Substitutions in a minibinder against a MerR-type helix-turn-helix protein

The target was an HTH merR-type domain-containing protein from unclassified Candidatus Omnitrophota.

Target sequence: MDDNLVSIEQLAKMLGVSTATINYYTNLGLFKVTDRRGNARLYQKDIAKKLHEQIRQLRKQGYSLRVIQERLDKGYSI

Starting binder sequence: SLEKQIAELQDELAGESNPFMAAITLEILEDLLEKLLASAGKESKKEVRAALKDVKKEIKKNKKAIAKANQ

Backbone model:
Amino acid sequence: MDDNLVSIEQLAKMLGVSTATINYYTNLGLFKVTDRRGNARLYQKDIAKKLHEQIRQLRKQGYSLRVIQERLDKGYSI
Amino acid sequence: SLEKQIAELQDELAGESNPFMAAITLEILEDLLEKLLASAGKESKKEVRAALKDVKKEIKKNKKAIAKANQ
Repeated sequence: MDDNLVSIEQLAKMLGVSTATINYYTNLGLFKVTDRRGNARLYQKDIAKKLHEQIRQLRKQGYSLRVIQERLDKGYSI
Repeated sequence: SLEKQIAELQDELAGESNPFMAAITLEILEDLLEKLLASAGKESKKEVRAALKDVKKEIKKNKKAIAKANQ
């Protein structure tokens, strides 16, 4: 219905990662499920693209996923 | 399934040339294999331990690649 909402498979293709990576980011709270339609998890693609770029930038600086999770979970971004 | 997710991450790792991104994939693989080990029956544990040992070897190799990249 909403063109901004994408499935985990569509998001993985858009970001160039596996669905396993998206699932792990979701379980850590790095990505947030925006909506659920039955059993399907839906993400906002614009939000997910911004978060992925932030993860890439922080990882380049040497931060672990746990540190990245703490910063983004508190609503802090760089 | 967890086993399917691990296989997908192994494929992702094989295609990754950036050691900083490979470190993320390896971190996820190690965590998922530890979770699989905790929930595995006795029949499966040998295979899971072998896979975990291989991931730990890859982490060691990737640390050397990171050191080279940081020169």

All structures and outcomes were computed rather than measured, with the effect of each substitution inferred from how a structure prediction rated the interface.

The first variant had leucine in place of the binder's Glu8, and predicted binding was stronger. From the first helix, the glutamate had formed hydrogen bonds to target Thr19 and the backbone of target Ala20. Leucine gave these up and packed against Ala20. Exposed hydrogen bonds compete with water, so covering the alanine's methyl group may have been worth more. This variant became the parent sequence, the best design so far and the basis for further substitutions.

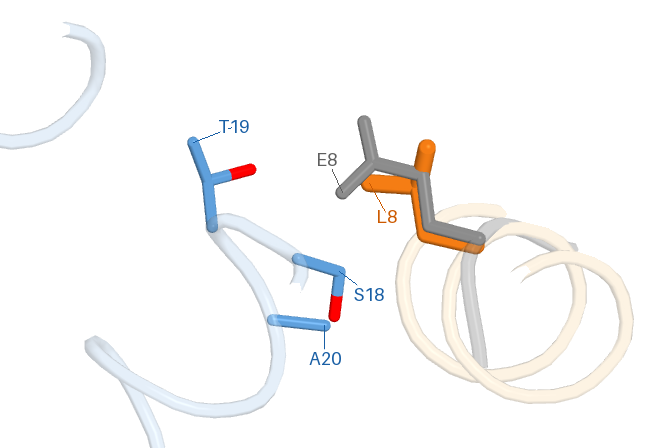
Leucine in place of Glu8 is shown beside target Ser18, Thr19 and Ala20, with the old side chain gray, the new one orange and target residues blue. Only one of the repeated predictions is pictured each time, with dashes for its possible hydrogen bonds; the description keeps to bonds found in a majority of the models.

With leucine in place of Asp31, in the binder's second helix, predicted affinity decreased sharply. The aspartate had both lain against target Tyr24 and formed a hydrogen bond with it. Leucine is similar in size but its side chain cannot accept a hydrogen bond, and the binder could no longer be placed reliably. The polar contact therefore seemed important, and Asp31 was kept.

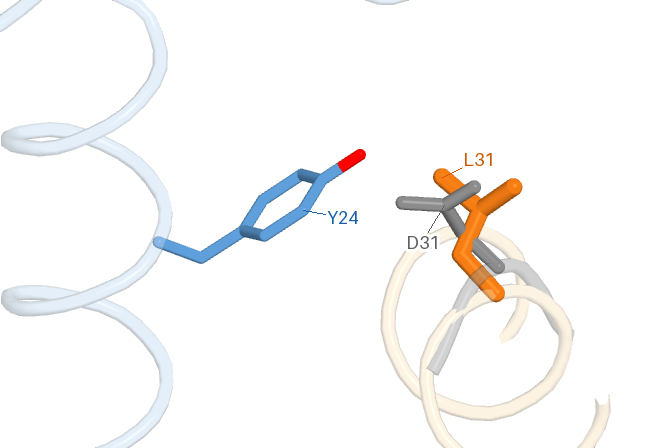
Leucine in place of Asp31 is shown with target Tyr24.

Arginine in place of Leu9, in the first helix, made predicted binding much weaker. The leucine had rested on target Ala20 and Thr21, whereas the variant had no well-defined position on the target. Those small, uncharged residues probably offered neither room nor a compensating charge for arginine. The parent sequence was unchanged.

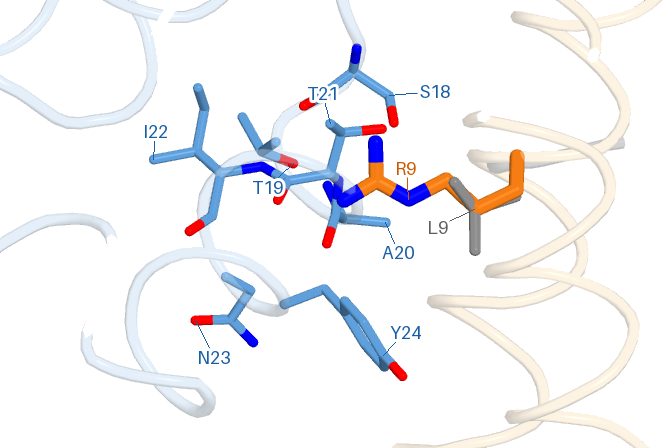
Arginine in place of Leu9 is overlaid on the parent's pose, beside the target stretch from Ser18 to Tyr24.

One variant combined aspartate in place of Ala23 with methionine in place of Ile28, both in the second helix. Its predicted affinity decreased. In the parent sequence, the backbone of Ala23 had formed a hydrogen bond to target Arg59, and Ile28 had fitted among target Thr21, Tyr24 and Leu65. The new complex was too uncertain for its contacts to be read. Flexible methionine may have filled that site less well than branched isoleucine, but the aspartate could also have been responsible. Neither was kept.

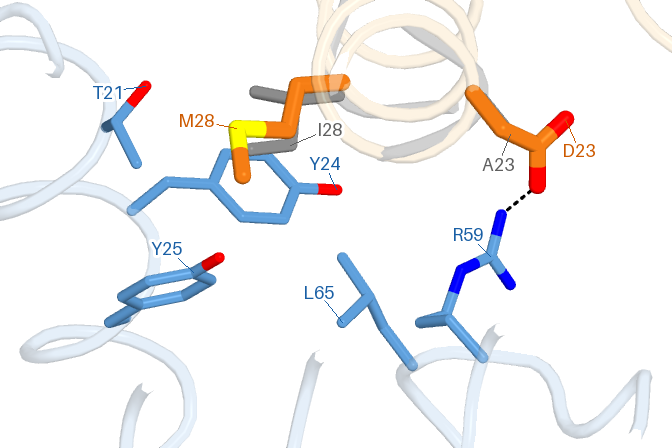
Methionine in place of Ile28 and aspartate in place of Ala23 appear with target Thr21, Tyr24, Tyr25, Arg59 and Leu65.

When the second helix carried aspartate in place of Met21 and methionine in place of Leu32, predicted affinity increased. Met21 had merely packed against target Arg56, whereas the negatively charged aspartate formed a salt bridge with it. Met32 only grazed target Tyr24, on which the leucine had rested. The new charge pair was the more plausible source of the gain, although it was not tested alone. Both substitutions entered the parent sequence.

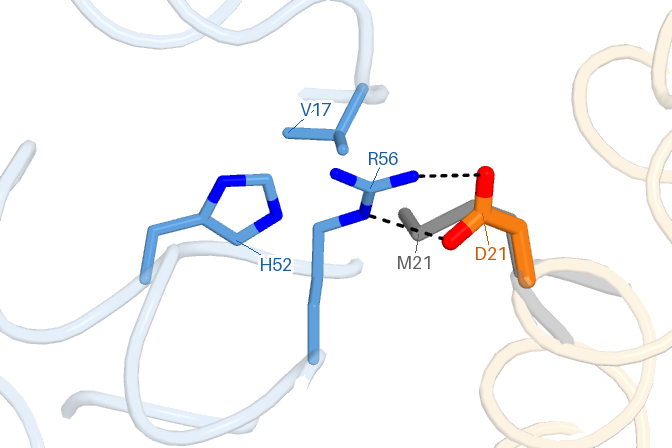
Aspartate in place of Met21 is shown with target Val17, His52 and Arg56.

Serine in place of Glu27, together with glutamine in place of Ile28, gave far weaker predicted binding. Glu27 had made a salt bridge with target Arg59, packed against target Ser64 and Leu65, and formed a hydrogen bond to the Leu65 backbone. Serine is short and uncharged, and was unlikely to do the same. Glutamine put a polar amide where Ile28 had met target Thr21, Tyr24 and Leu65. Either change might explain why no dependable binding arrangement emerged, and both were discarded.

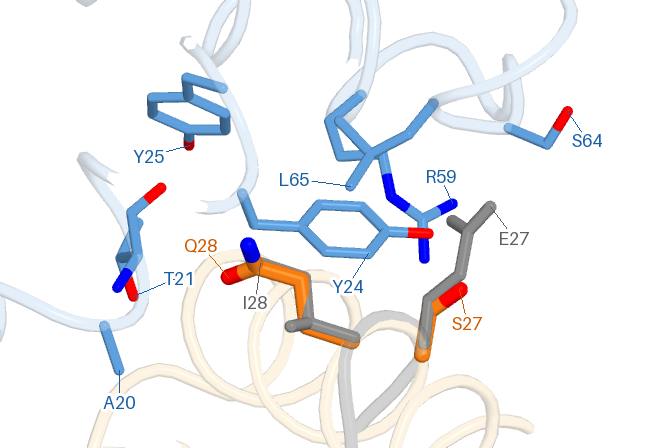
Glutamine in place of Ile28 and serine in place of Glu27 are overlaid on the parent's pose, near target Thr21, Tyr24, Arg59, Ser64 and Leu65.

The next variant had methionine in place of Gln5, in the first helix, and was predicted to bind more strongly. Glutamine had packed against target Ala20 and formed a hydrogen bond to target Asn23. Methionine kept only the packing. As at binder position 8, giving up a hydrogen bond for a nonpolar side chain was favorable, which suggested that the surface around Ala20 suited hydrophobic cover. Met5 was carried forward.

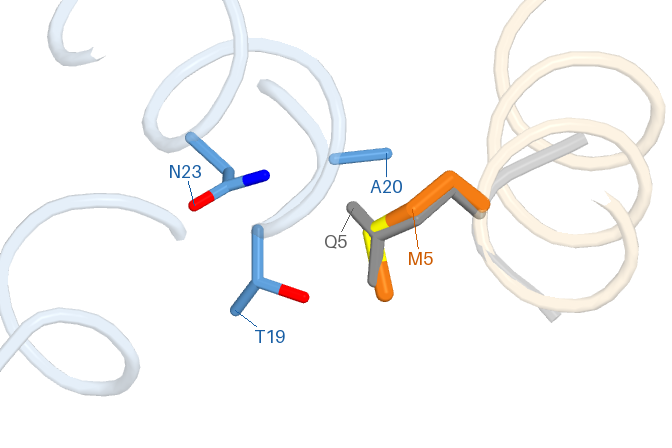
Methionine in place of Gln5 is shown with target Thr19, Ala20 and Asn23.

Leucine in place of Ala23 and aspartate in place of Glu27 together caused a large decrease in predicted affinity. Leucine packed against target Arg59, which the alanine by then only brushed. Aspartate preserved the salt bridge to Arg59 and the packing with target Leu65, but lost the contact with target Ser64 and the hydrogen bond to the Leu65 backbone. Because aspartate is one methylene group shorter than glutamate, reach may have mattered as well as charge, though a penalty from the leucine could not be excluded. The parent sequence was retained.

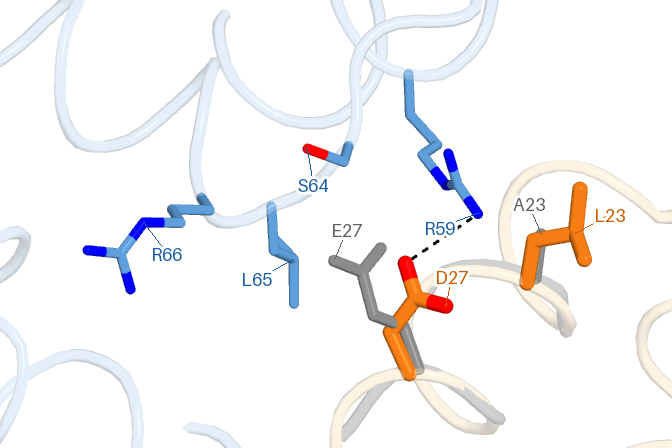
Aspartate in place of Glu27 and leucine in place of Ala23 appear with target Arg59, Ser64, Leu65 and Arg66.

Tyrosine in place of Glu12 was then paired with glutamine in place of Glu27, and predicted binding was much weaker. From the first helix, Glu12 had lain against Val17 and Ser18 in a target loop, making hydrogen bonds to the backbone and side chain of Ser18 and to target Thr21. A bulky phenol would struggle to reproduce that network, while glutamine removed the charge that had paired with target Arg59. The prediction settled on no clear complex, and the variant was dropped.

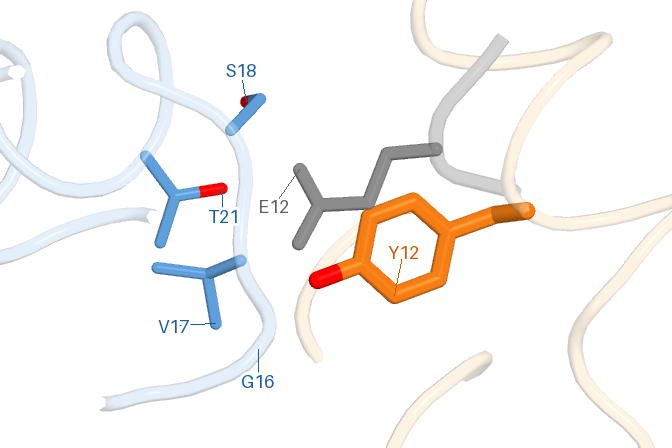
Tyrosine in place of Glu12 is overlaid on the parent's pose, beside target Gly16, Val17, Ser18 and Thr21.

With leucine in place of Met5 and histidine in place of Leu9, predicted affinity decreased greatly. Both original residues had packed against target Ala20, and without them the binder's placement was uncertain. Histidine, like arginine before it, brought polarity to position 9, which may have been the common fault. The effect of Leu5 could not be separated, and neither substitution was adopted.

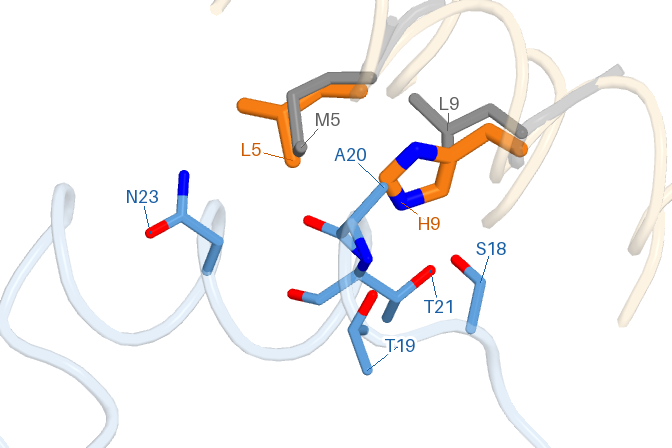
Histidine in place of Leu9 and leucine in place of Met5 are overlaid on the parent's pose, near target Ser18, Thr19, Ala20, Thr21 and Asn23.

A variant bearing glycine in place of Ile28 and serine in place of Met32 was predicted to bind far more weakly. Ile28 had contacted target Thr21, Tyr24 and Leu65, and in the current parent Met32 also packed against Tyr24. The substitutions stripped much of the nonpolar surface facing that ring, and glycine also tends to destabilize helices. Either effect could have accounted for the lack of a reliable docking arrangement. The parent sequence stood.

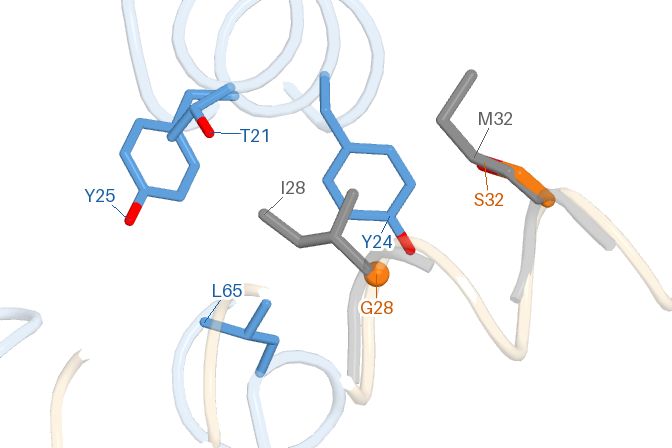
Glycine in place of Ile28 and serine in place of Met32 are overlaid on the parent's pose, with target Thr21, Tyr24, Tyr25 and Leu65.

Tryptophan in place of Phe20, in the second helix, left predicted binding about the same. Each aromatic side chain lay against target Lys60, and the larger ring found no additional partner. Phenylalanine apparently supplied enough surface for the lysine, and it remained in the parent sequence.

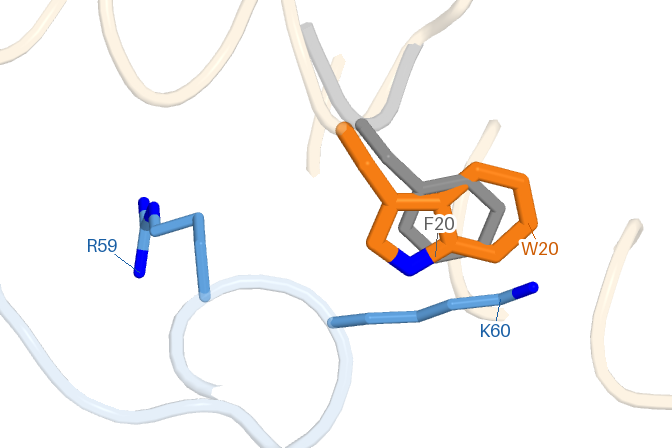
Tryptophan in place of Phe20 is shown with target Arg59 and Lys60.

Isoleucine in place of Leu9 and leucine in place of Ile24 together increased predicted affinity. In the current parent, Leu9 had packed only against target Ala20, while isoleucine reached target Thr21 as well. Leu24 kept its predecessor's contacts with target Arg56, Arg59 and Leu65 and added target Ile55. Neighboring contacts shifted too, as binder Ala23 settled against Arg59 and binder Ile28 exchanged target Thr21 for target Tyr25. Leucine and isoleucine differ only in where they branch, so the gain probably came from a closer fit, though it could not be assigned to either position. This variant became the parent sequence.

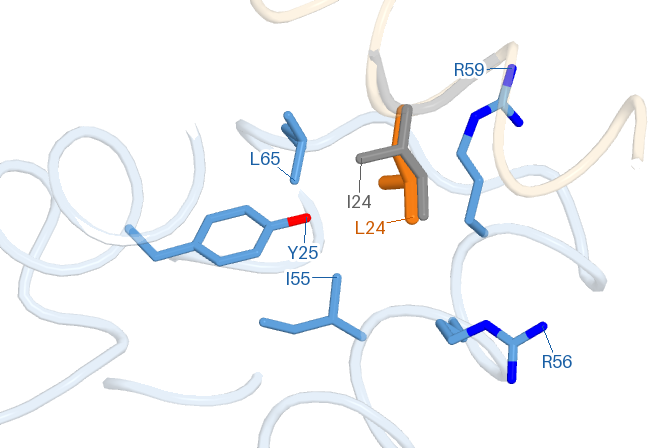
Leucine in place of Ile24 is shown with target Tyr25, Ile55, Arg56, Arg59 and Leu65.

For glycine in place of Glu12 combined with glutamine in place of Glu27, predicted binding was far weaker. Glycine had no side chain to make the hydrogen bonds to target Ser18 and Thr21, and neutral glutamine could not form the salt bridge to target Arg59. No trustworthy complex was obtained. Since the earlier tyrosine variant also contained Gln27, the cost of losing Glu12 itself remained unclear. Both glutamates were kept.

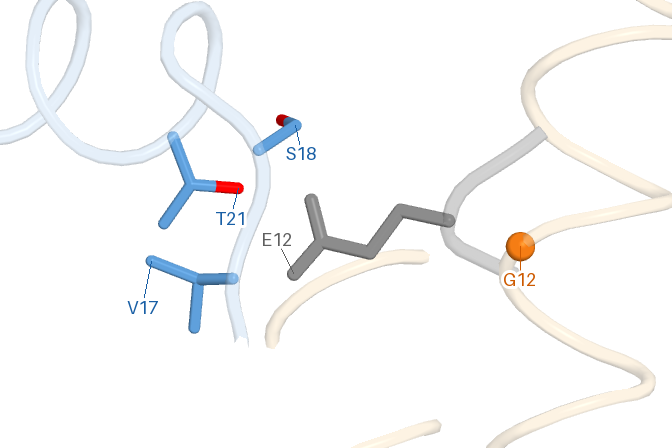
Glycine in place of Glu12 is overlaid on the parent's pose, beside target Val17, Ser18 and Thr21.

Serine in place of Glu12, accompanied by glutamate in place of Phe20, decreased predicted affinity steeply. Glu27 was intact here, yet the binder's position was again unresolved. Serine can form hydrogen bonds but was probably too short to engage both Ser18 and Thr21 of the target. Glutamate might in principle have paired with target Lys60, but it removed the ring that had packed there. Either loss could have contributed, and the variant was set aside.

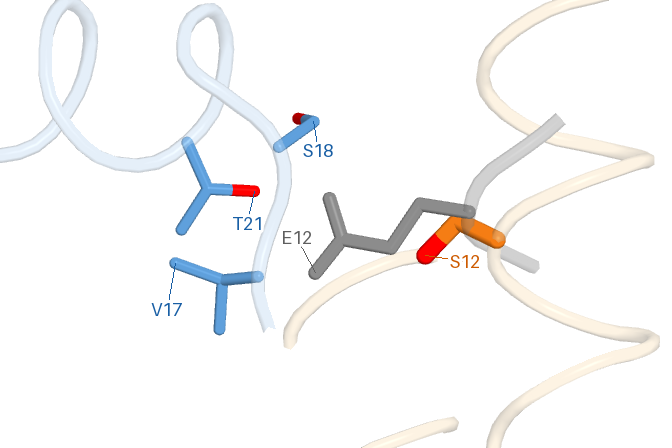
Serine in place of Glu12 is overlaid on the parent's pose, beside target Val17, Ser18 and Thr21.

Leucine in place of Glu27 was tested alone, and predicted binding became much weaker. Although leucine could in principle pack against target Leu65, its side chain could supply neither the salt bridge to target Arg59 nor the hydrogen bond to the Leu65 backbone. The binder lost its well-defined placement. This variant isolated the importance of Glu27, which was retained, and suggested that its loss had contributed to the earlier paired results.

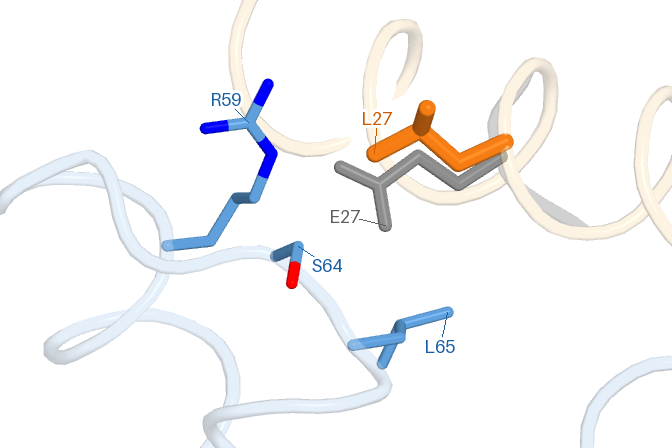
Leucine in place of Glu27 is overlaid on the parent's pose, with target Arg59, Ser64 and Leu65.

With valine in place of Met32, predicted affinity was essentially unchanged. The smaller side chain still packed against target Tyr24. Elsewhere, binder Ile9 lost its contact with target Thr21, and binder Glu27 lost its salt bridge to target Arg59. The contacts did not explain why these losses cost so little, although the result hinted that the value of Glu27 extended beyond its salt bridge. Met32 stayed in the parent sequence.

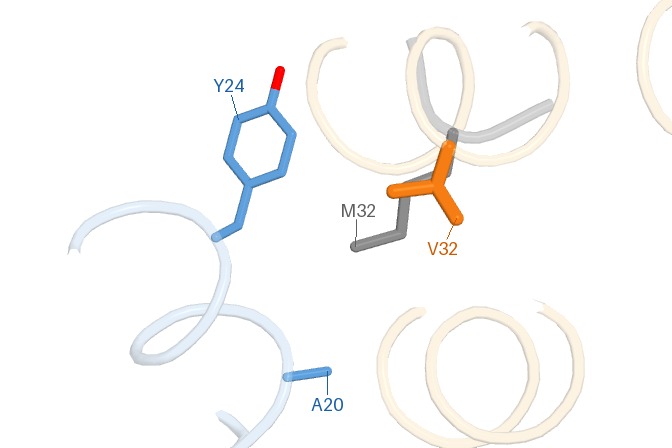
Valine in place of Met32 is shown with target Ala20 and Tyr24.

Glutamine in place of Asp21 and valine in place of Ile28 produced far weaker predicted binding. Glutamine removed the charge that had paired with target Arg56, and valine shortened by one carbon the side chain lying among target Tyr24, Tyr25 and Leu65. The modelled complex was too uncertain to show which of these modest chemical changes mattered more. Neither was carried forward.

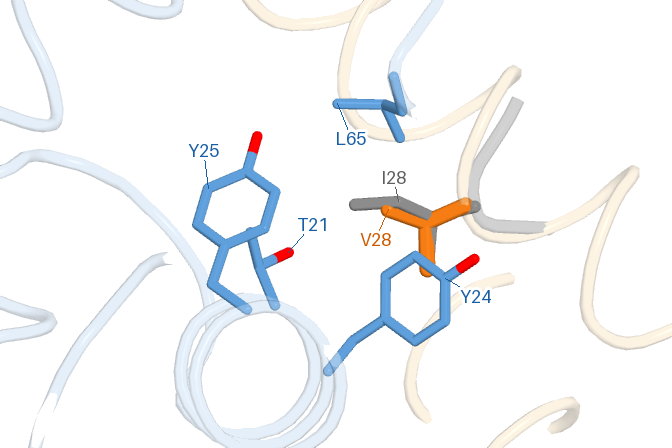
Valine in place of Ile28 is overlaid on the parent's pose, with target Thr21, Tyr24, Tyr25 and Leu65.

When leucine in place of Phe20 was combined with alanine in place of Ile28, predicted affinity decreased markedly. Leucine replaced the ring that had rested on target Lys60, and alanine was probably too small to span target Tyr24, Tyr25 and Leu65. The binder found no convincing position, and the parent sequence was kept. Every variant lacking Ile28 had fared worse, but each carried a second substitution, so the case for isoleucine remained an inference.

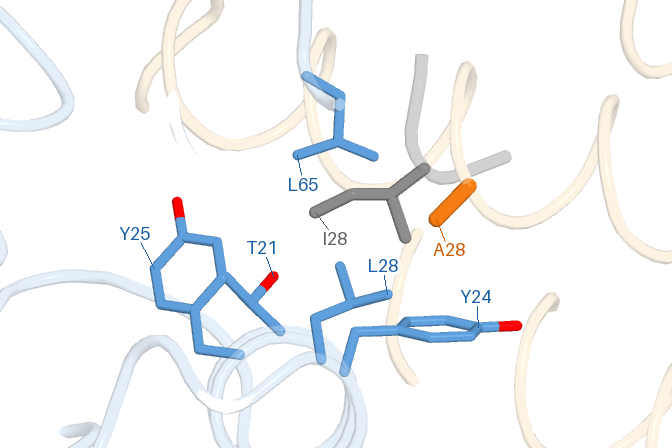
Alanine in place of Ile28 is overlaid on the parent's pose, near target Thr21, Tyr24, Tyr25 and Leu65.

The best design overall had methionine in place of Gln5, leucine in place of Glu8, isoleucine in place of Leu9, aspartate in place of Met21, leucine in place of Ile24 and methionine in place of Leu32. Its predicted binding was far stronger than that of the starting design, and its interface was modelled with confidence.

Final binder sequence: SLEKMIALIQDELAGESNPFDAALTLEILEDMLEKLLASAGKESKKEVRAALKDVKKEIKKNKKAIAKANQ

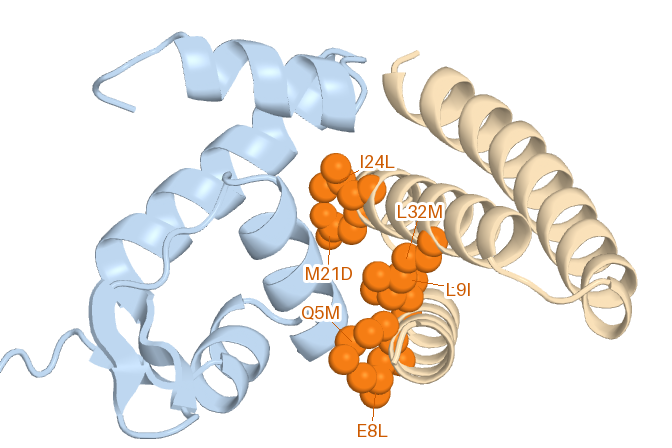
The whole final complex is shown with the target pale blue, the binder pale orange and the side chains that differ from the start as orange spheres.

On the binder's first helix, the predictions favored nonpolar side chains at positions 5, 8 and 9 around target Ala20, even at the expense of hydrogen bonds. Beside them, they appeared to favor glutamate at position 12, bonded to target Ser18 and Thr21. On the second helix, the preferred hydrophobic center comprised Leu24, against target Ile55, Arg56, Arg59 and Leu65, and Ile28, against target Tyr24, Tyr25 and Leu65. Acidic binder residues bordered it, with Asp21 facing target Arg56, Glu27 reaching target Arg59 and the Leu65 backbone, and Asp31 bonded to target Tyr24. The ends were more tolerant, accepting phenylalanine or tryptophan at binder position 20 and methionine or valine at position 32.

The clearest things to avoid, each shown by a single substitution, were arginine at binder position 9 and leucine in place of Glu27 or Asp31. Paired substitutions argued less directly against replacing Glu12, shortening Glu27, or making position 28 smaller, more flexible or polar. Overall, the predictions favored closely fitted nonpolar side chains surrounded by acidic groups of the length needed to reach their partners on the target.